Mutating a minibinder against a periplasmic mercuric transport protein

Our target was the periplasmic component of a mercuric transport protein from unclassified Nitrospirota, possibly a single domain of it: MIIMMFISLITIGVQHASAESRTVTLQVENMTCGVCTHTVKKSLKKVSGVTDAKVTLDPPEAIVTFDDIKATLENLTQATGRAGYPSKVIRETE

Our starting design was a helical minibinder of 63 residues: SDEEEDFLDLMRAFIEMMKRGPTDEQVREMIELFRDYAKNPRFRPIAERAIRYLEYYLDRRRG

In silico complex, binder last:
Amino acid sequence: MIIMMFISLITIGVQHASAESRTVTLQVENMTCGVCTHTVKKSLKKVSGVTDAKVTLDPPEAIVTFDDIKATLENLTQATGRAGYPSKVIRETE
Amino acid sequence: SDEEEDFLDLMRAFIEMMKRGPTDEQVREMIELFRDYAKNPRFRPIAERAIRYLEYYLDRRRG
Repeated sequence: MIIMMFISLITIGVQHASAESRTVTLQVENMTCGVCTHTVKKSLKKVSGVTDAKVTLDPPEAIVTFDDIKATLENLTQATGRAGYPSKVIRETE
Repeated sequence: SDEEEDFLDLMRAFIEMMKRGPTDEQVREMIELFRDYAKNPRFRPIAERAIRYLEYYLDRRRG
């Protein structure tokens, strides 16, 4: 019984270690129109390490998948801010 | 391709924007998006036509 518990813990750790990218949700300000979402998406996709960006108007959010070795959360929020769309991280997946 | 899908989505947003009667700021923002795509020769012919249409639209609104 104790050996099975240790094997389960090791297996969980190995599986988690194989995940290389992070996904976060940004709440994006000033995003009141359809064209705005495309500007935000393009600003995020220009950040080195970003592999996917899905931007919605309602709710006004961006779901960003990125390599956290190449990019930081600050890189993401600065990119949208420079485009005129201030943002903040509101959720992290994994 | 992912870039090709993004460009098609932009074209759809352009059509929807024009149906709703856009503000001048929305039109200028759309022009900038198309200018960025025009750097790629694959999208340039369509992107430049969209830019010229939007520039004409802005010019007519001034009288």

The site lay mostly along a helical stretch of the target. Toward one end were C33 and V35, in the middle were H38 and T39, with Y85 on a nearby loop, and toward the other end were the lysines K41, K42, K45 and K46. The binder met this surface with its first two helices. Every structure and binding outcome here was computed, and nothing was measured. Each mutant was compared with its parent, meaning the best design up to that point.

We begin with F14A, in the binder's first helix, where the phenylalanine had no consistent contact with the target. The mutant's engagement with the target was predicted to intensify. The alanine only grazed target V35, but binder A13 now settled against target G34 and V35, and binder D9 gained a hydrogen bond to target H38, while the salt bridge from binder D6 to target K45 disappeared. Removing the bulky ring may have let the helix sit closer. F14A was carried forward.

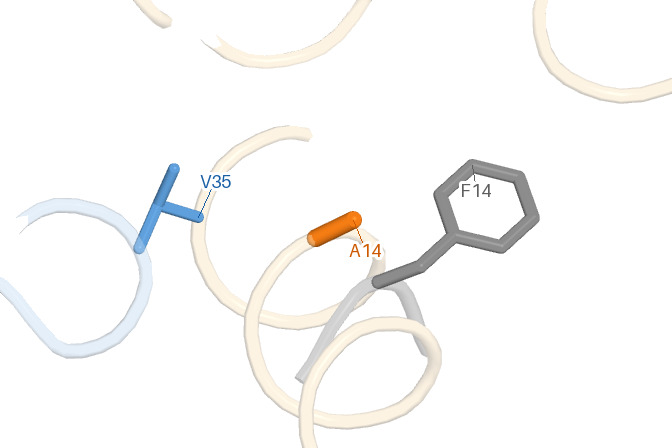
F14A beside target V35, with the old side chain in gray, the new one in orange and the target in blue. The close-ups each come from a single predicted structure, whose polar contacts are dashed; only those that persist from model to model count as bonds in the text.

Q26R changed the second helix. The glutamine had lain against target C33 and V35 in the starting design, but had no lasting contact in the new parent. This mutant's affinity was estimated to be higher than the parent's. The arginine rested on target C33, and binder L33 picked up a contact with target K42. No salt bridge appeared, so the benefit plausibly came from arginine's longer reach. The parent became F14A/Q26R.

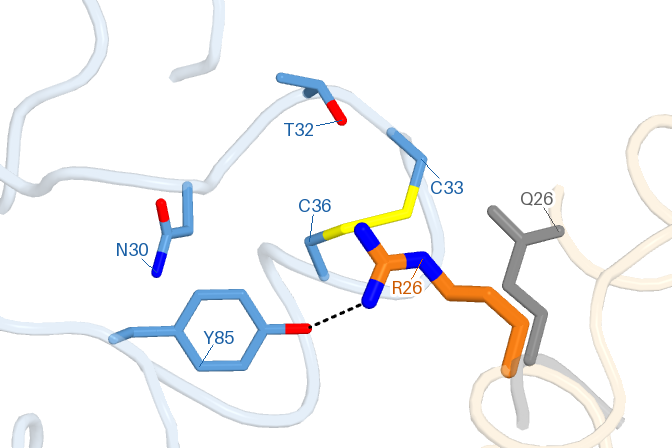
Q26R with target N30, T32, C33, C36 and Y85.

M17I replaced a first-helix methionine that lay against target C33 and V35. Its predicted effect on binding was neutral. Isoleucine covered the same residues, which suggests that this nonpolar patch could accept a branched side chain as readily as a flexible one. The parent stayed as it was.

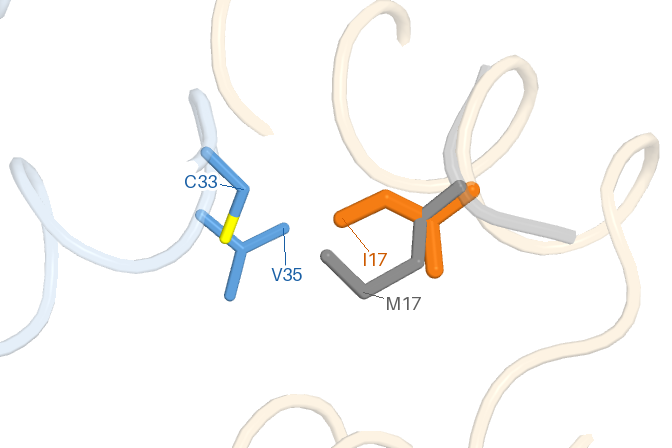
M17I with target C33 and V35.

A13T/L33T altered both contacting helices. Binder A13 had sat against target G34 and V35, and binder L33 against target H38 and K42. Carrying this pair, the binder was expected to attach far less firmly. It could not be placed reliably on the target, so there were no new contacts to read. Threonine is polar, branches close to the backbone and suits a helix less well than either original residue. Either mutation, or both, could have done the damage.

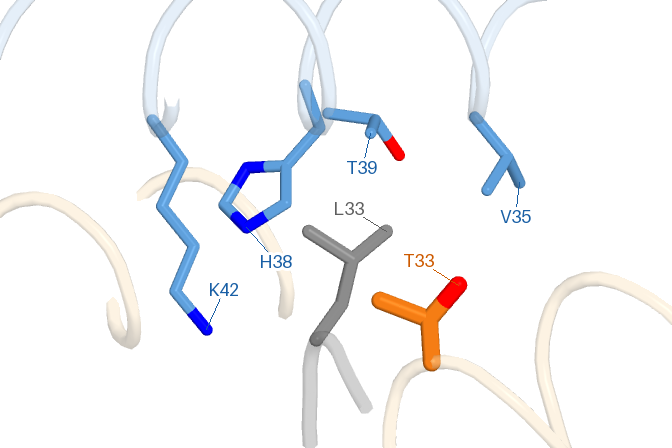
L33T with target V35, H38, T39 and K42.

E29P/M30W changed neighbors in the second helix. Binder E29 had touched target V35, T39 and Y85, hydrogen bonding to the threonine and the tyrosine, while binder M30 had leaned on V35. The modelled interaction was much weaker than the parent's, and no convincing bound arrangement emerged. Proline tends to disrupt a helix and cannot supply those hydrogen bonds, and tryptophan may have crowded the valine, but this mutant could not separate the two effects.

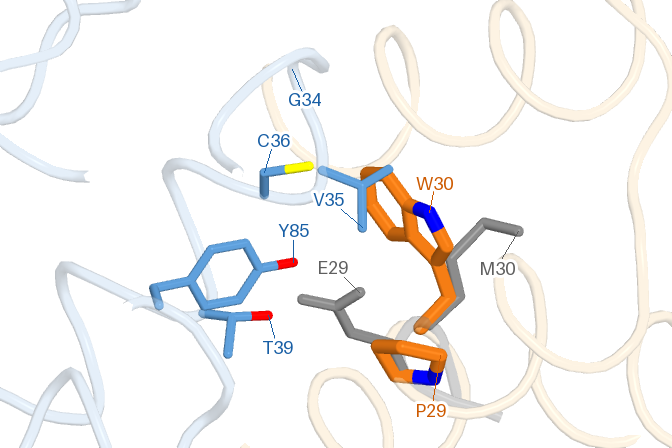
E29P/M30W laid onto the parent's pose, with target G34, V35, C36, T39 and Y85.

In D9E/R26S, the binder's aspartate had touched and hydrogen bonded to target H38, and its arginine had rested on target C33. Predicted engagement faded sharply. E9 merely brushed H38, and S26 scarcely reached target V35. Binder L10 lost its backbone hydrogen bond to H38, and binder A13 came away from target G34 and V35. Binder L10 and L33 now met V35, and binder D6 regained its salt bridge to target K45. The binder seems to have shifted into a poorer fit, though neither mutation alone can be blamed.

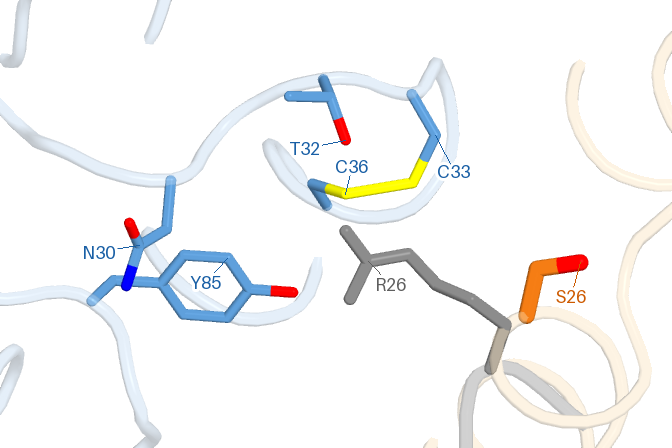
R26S with target N30, T32, C33, C36 and Y85.

E29F put an aromatic ring in place of the glutamate that lay against target V35 and hydrogen bonded to target T39 and Y85. Affinity was estimated to be far below the parent's. The complex was too uncertain to assign contacts. A carboxylate can accept hydrogen bonds from the hydroxyls of threonine and tyrosine, and phenylalanine probably offered those groups no comparable partner.

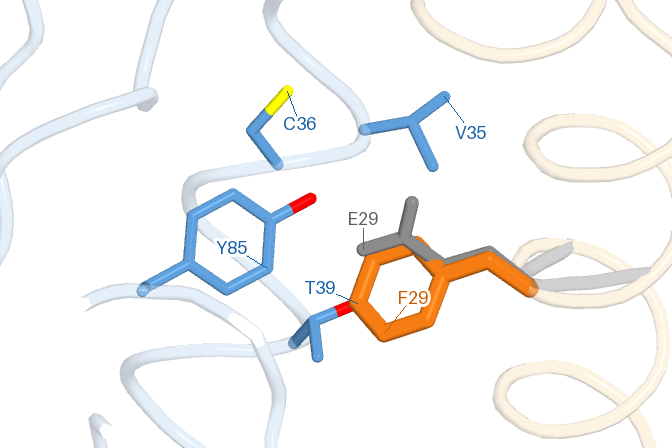
E29F laid onto the parent's pose, with target V35, C36, T39 and Y85.

E29L exchanged the same glutamate, the partner of target V35, T39 and Y85, for leucine. The computed effect on binding was strongly detrimental, again without a dependable placement. Leucine is comfortable in a helix and near glutamate in size, so bulk or helix breaking could hardly explain every result here. Proline, phenylalanine and leucine all lack the carboxylate, making lost hydrogen bonds the likeliest common cause.

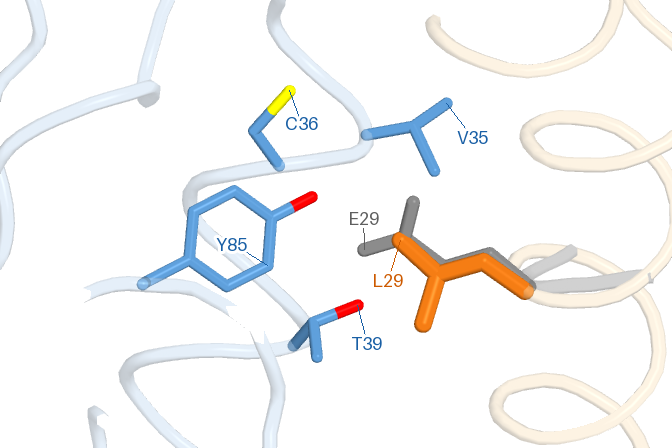
E29L laid onto the parent's pose, with target V35, C36, T39 and Y85.

A13M lengthened the small first-helix side chain that sat on target G34 and V35. Carrying it, the binder was predicted to attach less firmly. Methionine still touched both residues, but binder E29 lost its contact with V35. Glycine lets a facing helix come very close, so a larger side chain may have wedged the surfaces apart. That would also fit the earlier threonine mutant, although it carried another mutation.

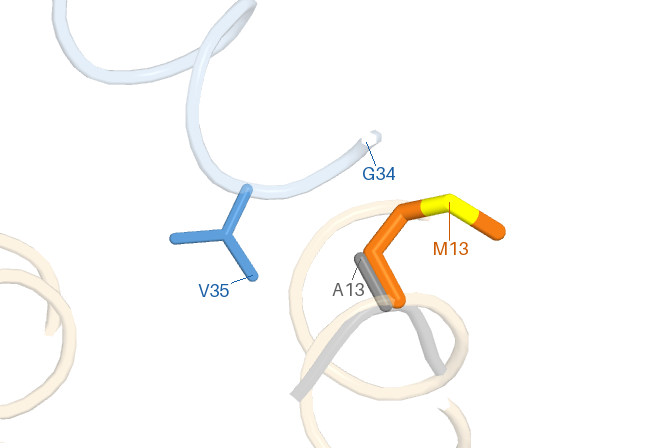
A13M with target G34 and V35.

L33G removed the second-helix side chain that lay against target H38 and K42. The resulting interaction was modelled as much weaker than the parent's, and the binder found no well-defined position. Glycine leaves nothing to cover the histidine ring or the lysine's hydrocarbon stem, and it may also have loosened the helix.

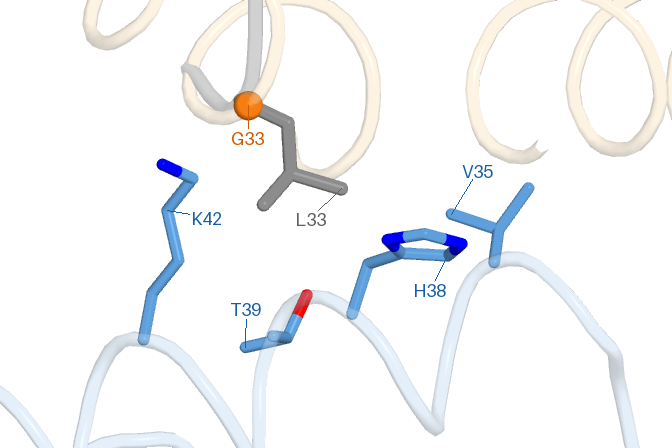
L33G laid onto the parent's pose, with target V35, H38, T39 and K42.

D2E/G63Q changed the two ends of the binder, at the start of the first helix and in the terminal loop, where neither residue had a persistent target contact. Engagement was predicted to strengthen. E2 formed a salt bridge with target K41, despite also approaching the like charge of target D52, while Q63 made no regular contact. Glutamate's extra methylene plausibly brought the lysine within reach, but the mutations were not tested separately. Both were kept, making the parent D2E/F14A/Q26R/G63Q.

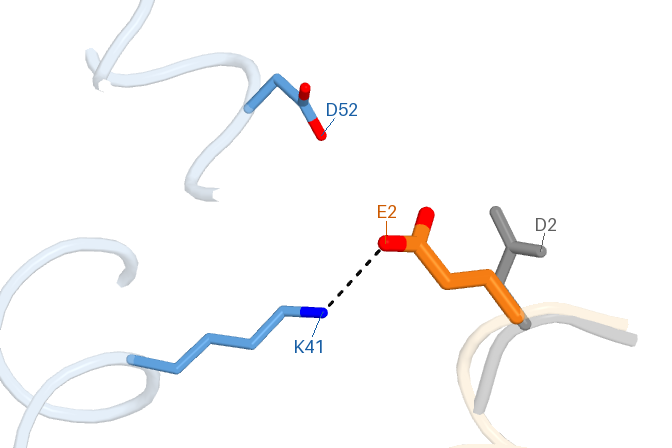
D2E with target K41 and D52.

L33A shortened the binder leucine that, in this parent, rested on target H38 and T39. The estimated affinity was far lower than the parent's, with no trustworthy bound structure. Because alanine favors helices, backbone flexibility alone was an unlikely explanation. Taken with glycine and threonine, it pointed to a need for leucine's nonpolar bulk in the middle of the interface.

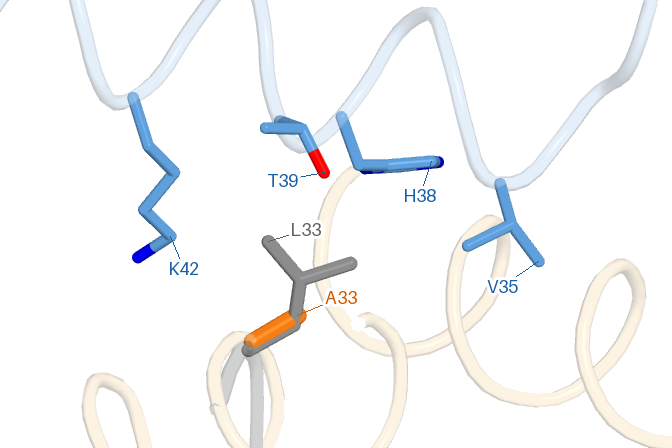
L33A laid onto the parent's pose, with target V35, H38, T39 and K42.

D59A removed a negative charge from the binder's third helix, where the aspartate had no stable contact with the target. The predicted effect on binding was neutral. Alanine made no such contact either, presumably because the position lay too far from the site, and the mutation was not kept.

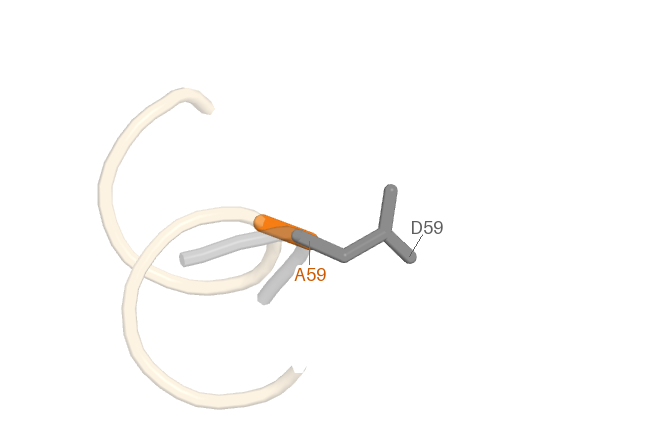
D59A, with no target residue near enough to draw.

L8R put a positive charge on the first helix, replacing a leucine that did not engage the target. Carrying it, the binder was expected to attach about as firmly as the parent. The arginine also found no partner, suggesting that even on a contacting helix, a position outside the binding face could vary. The parent was retained.

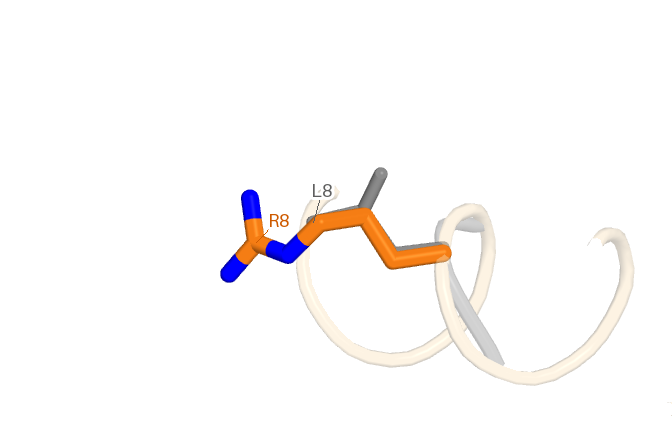
L8R, with no target residue near enough to draw.

K19R exchanged one basic residue for another late in the first helix, where the lysine had no regular target contact. The modelled interaction roughly matched the parent's. Arginine preserved the charge and remained outside the interface, which probably left the target facing the same surface. It was not carried forward.

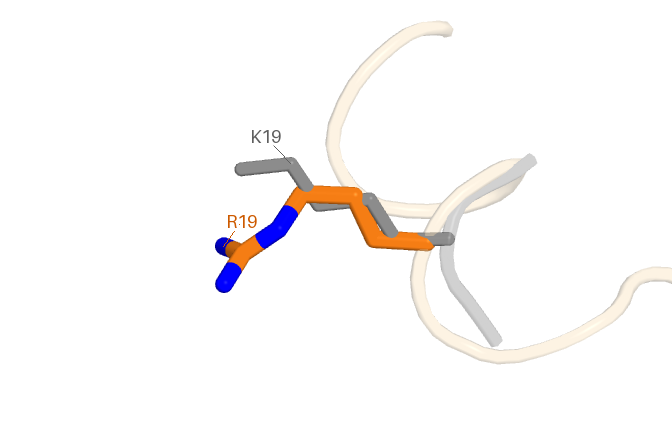
K19R, with no target residue near enough to draw.

M17L/F43Y combined a change to the binder methionine on target C33 and V35 with one to a third-helix phenylalanine outside the interface. Predicted engagement remained about steady. L17 kept the methionine's contacts and Y43 added none, while binder R26 lost touch with target C33 and binder E29 with target V35. The contacts do not explain why those losses were tolerated, and they caution us against blaming the A13M result solely on the lost E29 contact. The parent was unchanged.

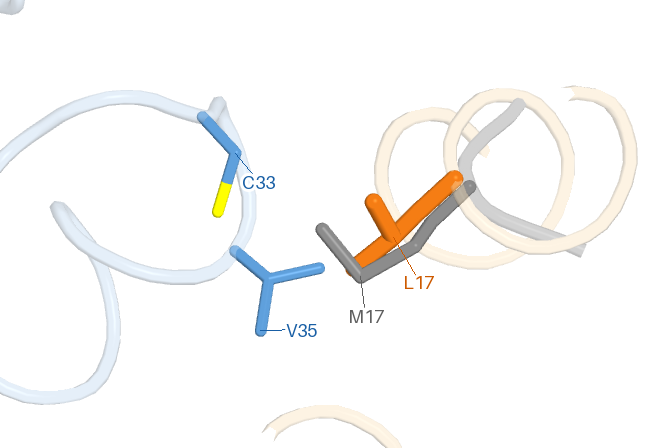
M17L with target C33 and V35.

Y56D replaced a third-helix tyrosine that had no sustained contact with the target. Affinity was estimated to be close to the parent's. The aspartate likewise stayed clear, probably too distant to benefit from the target's lysines, and it was not kept.

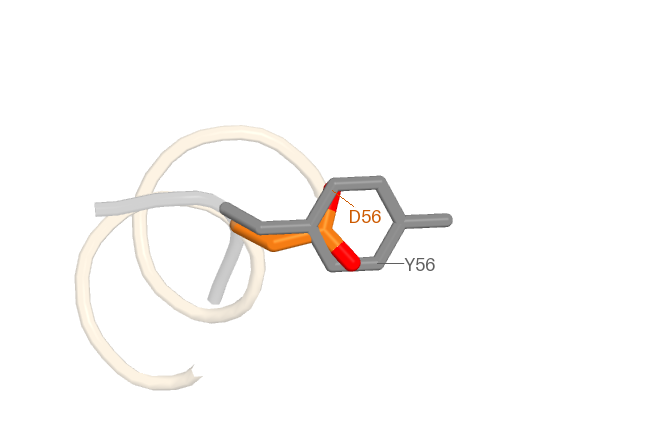
Y56D, with no target residue near enough to draw.

The best design overall was D2E/F14A/Q26R/G63Q, which had a confidently modelled interface and was predicted to bind far better than the starting design: SEEEEDFLDLMRAAIEMMKRGPTDERVREMIELFRDYAKNPRFRPIAERAIRYLEYYLDRRRQ

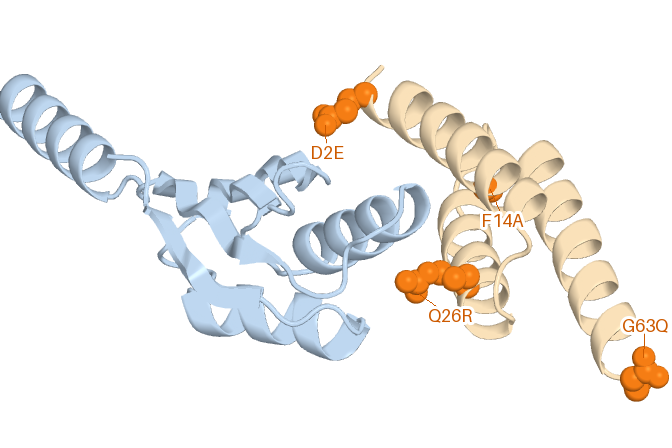
The final complex, with the target in pale blue, the binder in pale orange and the side chains changed by D2E/F14A/Q26R/G63Q as orange spheres.

So what did this target want from a binder? At the center, the predictions favored glutamate at binder position 29, hydrogen bonding to target T39 and Y85, and leucine at binder position 33, against target H38 and T39. On the first helix they favored alanine at 13, facing target G34 and V35, and alanine beside it at 14. Around target C33 and V35 they favored a long arginine at 26 and nonpolar side chains at 17 and 30, with methionine, isoleucine and leucine all accepted at 17.

Along the rest of the site, the favored design held target H38 with binder D9 and L10, met target K41 with the acidic E2 and D6, and met target K42 with D36 and Y37, although none of those binder positions was mutated on its own. The predictions argued against nonpolar replacements at 29, a smaller residue at 33, a larger one at 13, and the D9E/R26S pair. The mutations tried at binder positions 8, 19, 43, 56 and 59, all outside the interface, made little predicted difference.